Mutating a minibinder against the SRO4 RST domain

The target was the RST domain of the probable inactive poly [ADP-ribose] polymerase SRO4 from Arabidopsis thaliana.

Target sequence: KNPKSPWISFPVLINSISKFLNQSQIRLIHKHYKEHQDRRISRCELIQRLRSITGDSLLVQIIKSVGQKVHK

Starting binder: MDEELLRLAERALREVFSDNPSLARKLVRAVEEFLSNELKKKWYIVVTDDGDEVPLYVEVRGDVLTILVFKGEGVPVFILRRRGSSQ

Here is the predicted structure of the unmutated complex.
């Protein structure tokens, strides 16, 4: 169902994160996202892998920035 | 504990997750725990009745409560501002 609050899709999130990553990291994130789409890893595992690649601070900052622009 | 922020969070979470009241209740309880613990633990995993693990991030900066819910194929974002003296 479509949420009524600002909502960031995983493709948009991954594109936003990619601006801060090198090509090896970008390929790794896309690999993990594909594994999730194939149901080989859970959403919780996908998020843990994103946190490992970006660190919590950067990940949260990116999500807040994208969410605030949509919210405004 | 900031009761206004909790009330705002409860209303927003129940509205967005109106089709899953059990999840909404669990999310509200996690936000309540966060607000009672003075910002010490920011990451939570909320488990739905059917076993889905939903990561949750919460933080407060000034009058603004930020909630990130990792449910479905994206991230619902809640940015909620206490308005106790203005407006």
């Amino acid at each position: 169902k479509n949420p009524k609050s600002p909502w960031i899709s995983f493709p948009v999130l991954i594109n936003s994160i990619s601006k801060f990553l090198n090509q090896s990291q970008i390929r790794l994130i896309h690999k993990h996202y594909k594994e999730h789409q194939d149901r080989r890893i859970s959403r919780c595992e996908l998020i843990q892998r994103l946190r490992s690649i970006t660190g919590d601070s950067l990940l949260v900052q990116i999500i807040k920035s994208v969410g605030q622009k949509v919210h405004k | 504990m900031d009761e206004e922020l909790l009330r705002l969070a409860e209303r927003a979470l129940r509205e967005v997750f109106s089709d899953n009241p059990s999840l909404a209740r669990k999310l509200v309880r996690a936000v309540e725990e966060f607000l009672s613990n003075e910002l010490k633990k920011k990451w939570y995993i909320v488990v739905t009745d059917d076993g889905d693990e939903v990561p949750l991030y919460v933080e407060v900066r000034g009058d603004v409560l930020t909630i990130l819910v990792f449910k479905g194929e994206g991230v619902p974002v809640f940015i909620l501002r206490r308005r106790g003296s203005s407006q």

All structures and binding outcomes here were estimated by computation, and none was measured.

The first mutant changed valine 16 to tyrosine, tryptophan 43 to tyrosine and glutamate 53 to isoleucine, and was predicted to bind far more weakly than the starting design. Binder Trp43, on strand 1, had lain against target Arg51 and Asp56, whereas the other two residues only grazed the target. Losing the broad indole may have mattered, but the mutant could not be placed reliably enough to tell.

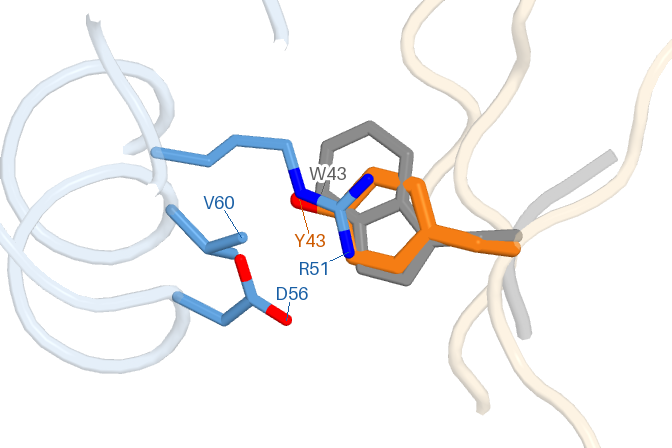
Tryptophan 43 to tyrosine, with the old side chain in gray, the new one in orange, and target Arg51, Asp56 and Val60 in blue. These views use one predicted model apiece and draw its polar contacts as dashes; the text counts only contacts that most of the models share.

Mutating leucine 68 to tyrosine and glycine 72 to aspartate improved predicted binding, making this mutant the incumbent. On strand 3, Leu68 had touched target Val60 and Ile63, and the tyrosine kept Ile63. In the following loop, the aspartate gave up glycine's backbone hydrogen bond to target Arg43, while binder Glu73 settled against target His36. These contacts did not readily explain the gain.

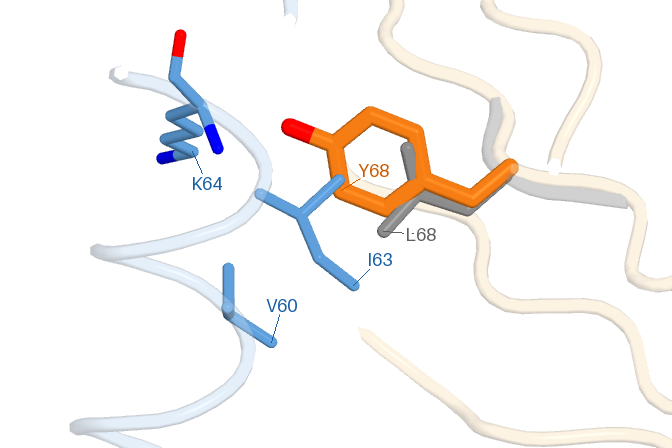
Leucine 68 to tyrosine, beside target Val60, Ile63 and Lys64.

Glutamate 15 to arginine, valine 16 to threonine and lysine 71 to histidine together outperformed the incumbent in silico and were kept. The binder's first helix lost a salt bridge to target Lys4, but its Thr16 and Phe17 now met target Trp7, as did His71 on strand 3. Replacing Lys71 also removed a positive charge near target Arg43. Less repulsion and better cover for the indole could both have helped.

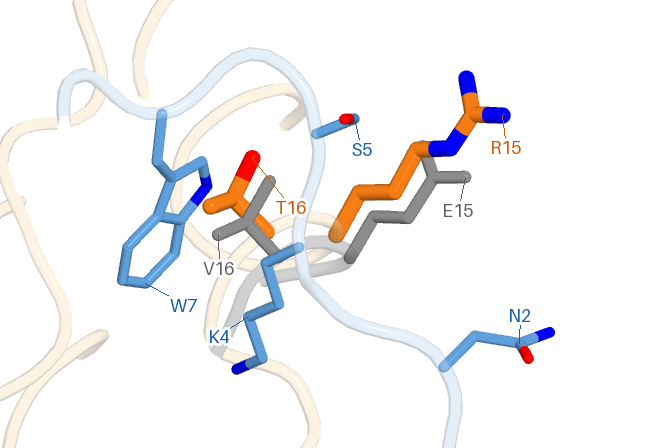
Valine 16 to threonine and glutamate 15 to arginine, with target Asn2, Lys4, Ser5 and Trp7.

Proline 55 to tryptophan with phenylalanine 70 to isoleucine was predicted to destabilize the complex greatly. Binder Pro55 had rested on target Cys44 and Ile47, and binder Phe70 had spanned target Ile47 and Ile63. No dependable binding mode emerged, so a poorer fit to this hydrophobic patch remained a conjecture.

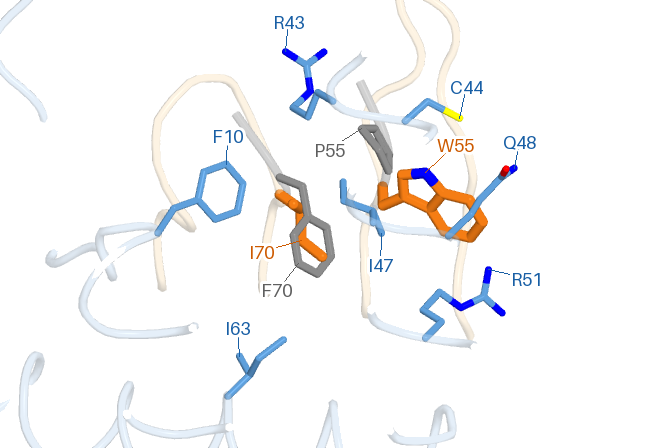
Phenylalanine 70 to isoleucine and proline 55 to tryptophan, among target residues including Cys44, Ile47 and Ile63.

With threonine 16 to tryptophan and proline 55 to aspartate, predicted binding was essentially unchanged, and the incumbent stayed. The new tryptophan retained target Trp7 and added a hydrogen bond to target Ser5, while the aspartate kept proline's partners. Binder Tyr68 lost its hold on target Val60, however, so gains and losses may have cancelled.

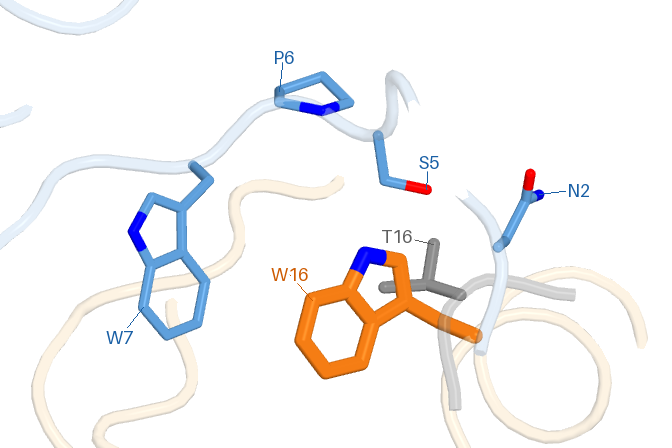
Threonine 16 to tryptophan, near target Asn2, Ser5, Pro6 and Trp7.

A mutant combining isoleucine 45 to tyrosine and phenylalanine 70 to tryptophan was far inferior by the score. The tyrosine added a hydrogen bond to target Arg51, and the tryptophan extended its reach to target Phe10, Leu13 and Leu59. Yet binder Thr16 and Phe17 left target Trp7. The larger rings perhaps won their local contacts by shifting how the whole binder sat.

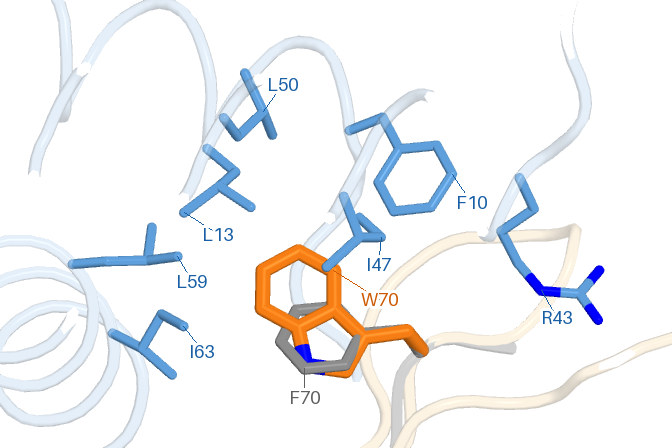
Phenylalanine 70 to tryptophan, with target residues including Phe10, Leu13, Ile47, Leu59 and Ile63.

Tyrosine 44 to phenylalanine, valine 60 to tyrosine and proline 76 to histidine roughly tied with the incumbent in silico and were not kept. Binder positions 44 and 60 had no lasting contact with the target before or after. On strand 4, histidine simply took over proline's place against target Trp7.

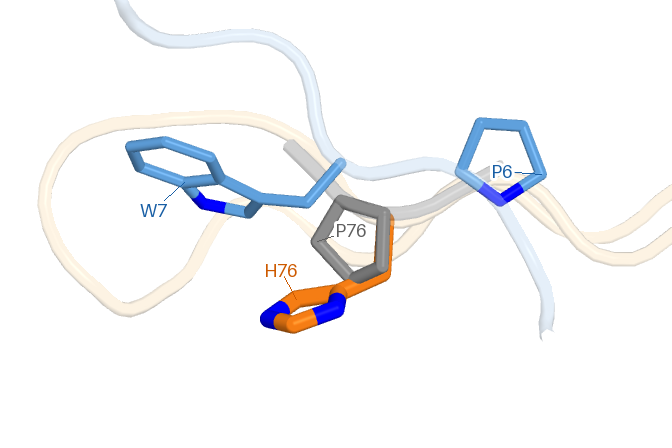
Proline 76 to histidine, beside target Pro6 and Trp7.

Next came valine 60 to lysine, tyrosine 68 to leucine and aspartate 72 to glycine, which left predicted binding about the same and the incumbent in place. In that incumbent, Tyr68 hydrogen-bonded to the backbone of target Val60 and Lys64, and Asp72 formed a salt bridge with target Arg43. Leucine preserved only the hydrophobic contacts, and glycine traded the salt bridge for a backbone hydrogen bond. The earlier advantage of the tyrosine and aspartate pair thus seemed to depend on context.

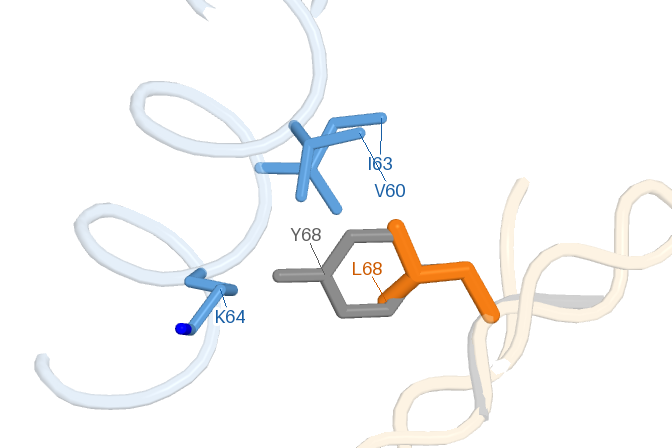
Tyrosine 68 to leucine, with target Val60, Ile63 and Lys64.

Tryptophan 43 to arginine plus phenylalanine 70 to valine sharply reduced predicted binding. This removed both the ring lying on target Arg51 and Asp56 and the ring covering target Ile47 and Ile63. Lost packing was a plausible cause, although the modelled complex was too uncertain to inspect.

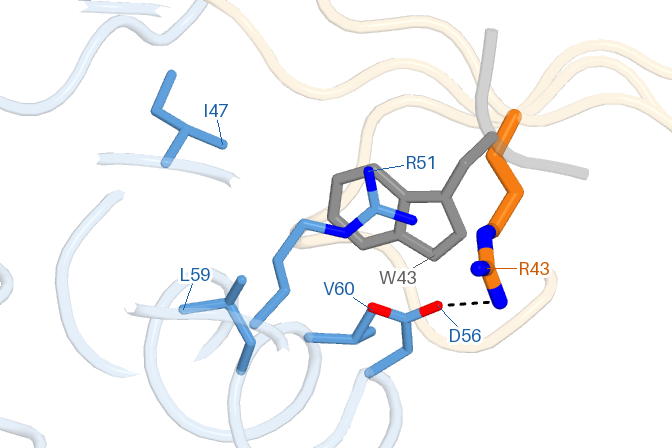
Tryptophan 43 to arginine, with target Ile47, Arg51, Asp56, Leu59 and Val60.

When tryptophan 43 to arginine came instead with tyrosine 68 to isoleucine and glutamate 73 to aspartate, the mutant underperformed in silico. The arginine formed a salt bridge with target Asp56 but brought its charge close to target Arg51, suggesting that this mixed site suited a neutral ring better. The isoleucine retained only target Ile63, and the shorter aspartate scarcely reached target Trp7, so any of the three could have contributed.

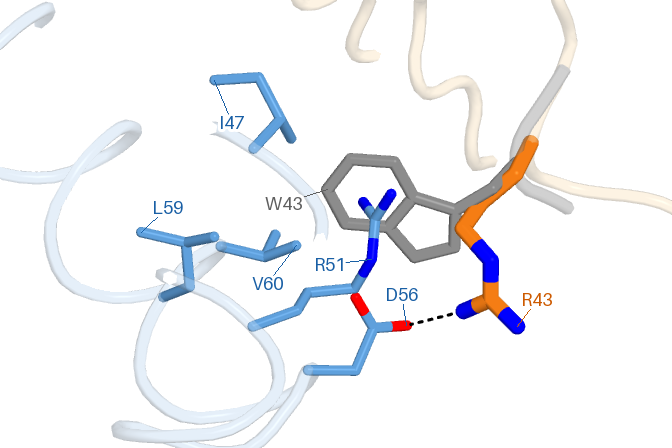
Tryptophan 43 to arginine, near target residues including Arg51 and Asp56.

Aspartate 52 to tyrosine and tyrosine 68 to glutamate gave a mutant predicted to bind much more weakly. Binder strand 2 lost its salt bridge to target Arg43, along with the backbone hydrogen bond from neighbouring Glu53. The new glutamate also set a carboxylate against hydrophobic target Val60 and Ile63, probably at a cost in desolvation.

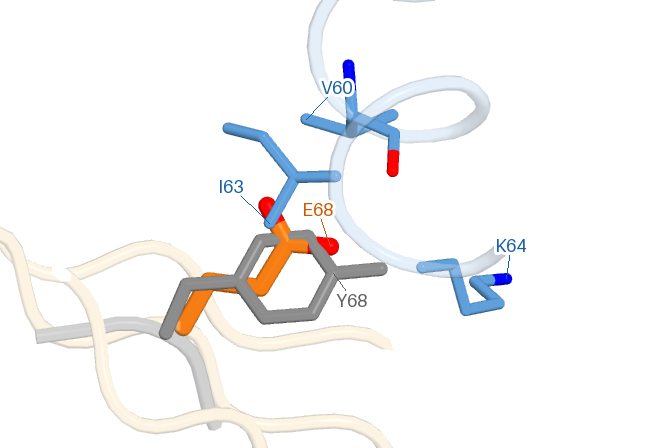
Tyrosine 68 to glutamate, beside target Val60, Ile63 and Lys64.

Pairing phenylalanine 70 to tryptophan with aspartate 72 to glutamate was predicted to destabilize the complex severely. The indole again reached further across the target's helices, but binder Trp43 parted from target Asp56, and the glutamate did not keep the salt bridge to target Arg43. This strengthened the suspicion that tryptophan was too bulky at position 70.

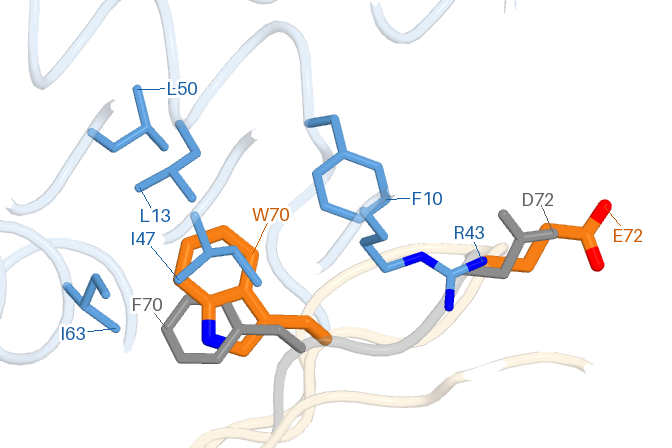
Phenylalanine 70 to tryptophan and aspartate 72 to glutamate, with target Phe10, Leu13, Arg43, Ile47, Leu50 and Ile63.

The mutant carrying aspartate 72 to glycine and proline 76 to histidine was predicted to bind more tightly and became the incumbent. Glycine replaced the salt bridge to target Arg43 with a backbone hydrogen bond, and histidine stayed on target Trp7. Binder Glu73 regained its backbone pairing with target Phe10, perhaps helped by a more pliable loop. Each mutation had already appeared in a neutral mutant, so neither could be credited alone.

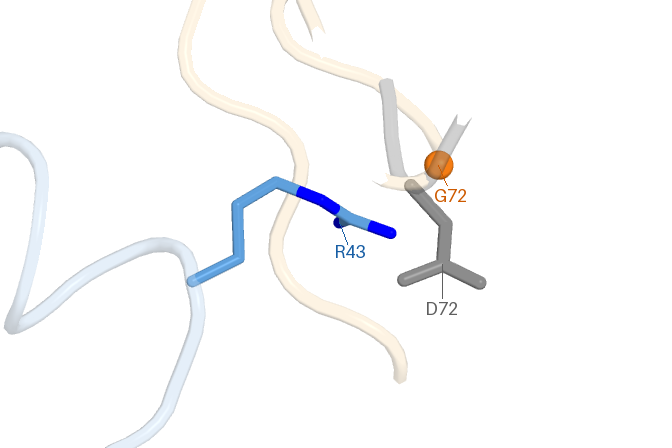
Aspartate 72 to glycine, beside target Arg43.

Glutamate 53 to serine, tyrosine 57 to tryptophan and histidine 71 to tyrosine were about level with the incumbent by the score and were dropped. Serine kept the backbone hydrogen bond to target Arg43, tryptophan covered target Val60 as tyrosine had, and binder position 71 remained peripheral.

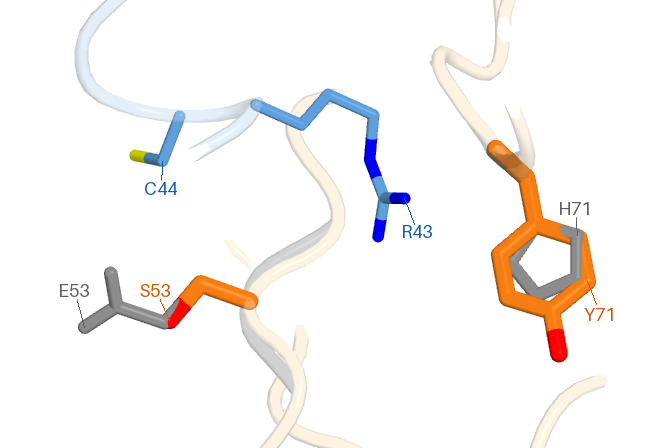
Glutamate 53 to serine and histidine 71 to tyrosine, near target Arg43 and Cys44.

The best design therefore carried glutamate 15 to arginine, valine 16 to threonine, leucine 68 to tyrosine, lysine 71 to histidine and proline 76 to histidine, with position 72 back at glycine. It far outperformed the starting design in silico, and its interface was modelled with confidence.

Final binder: MDEELLRLAERALRRTFSDNPSLARKLVRAVEEFLSNELKKKWYIVVTDDGDEVPLYVEVRGDVLTIYVFHGEGVHVFILRRRGSSQ

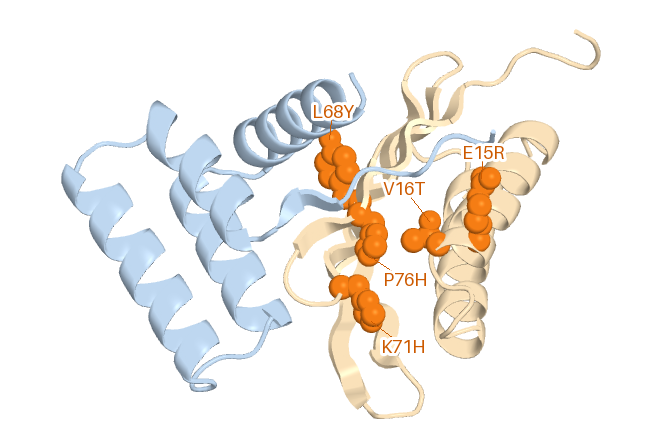
The final complex, with the target in pale blue, the binder in pale orange and side chains that differ from the start as orange spheres.

Overall, the predictions favored a binder sheet presenting neutral rings to the target's helices: Trp43 on target Arg51 and Asp56, Phe70 on target Ile47 and Ile63, and Tyr68 on target Val60, Ile63 and Lys64, with leucine tolerated in place of that tyrosine. Around target Arg43 they favored an acidic Asp52, backbone hydrogen bonds from Glu53 and Gly72, and no lysine at binder position 71. Binder Glu73, Val75 and Val77 paired backbones with target Phe10, Ile8 and Pro6, while binder His76 lay on target Trp7. Although no mutation was tested alone, the predictions argued against shrinking or enlarging the binder's Phe70, replacing its Trp43 or Asp52, or putting an acid at its position 68.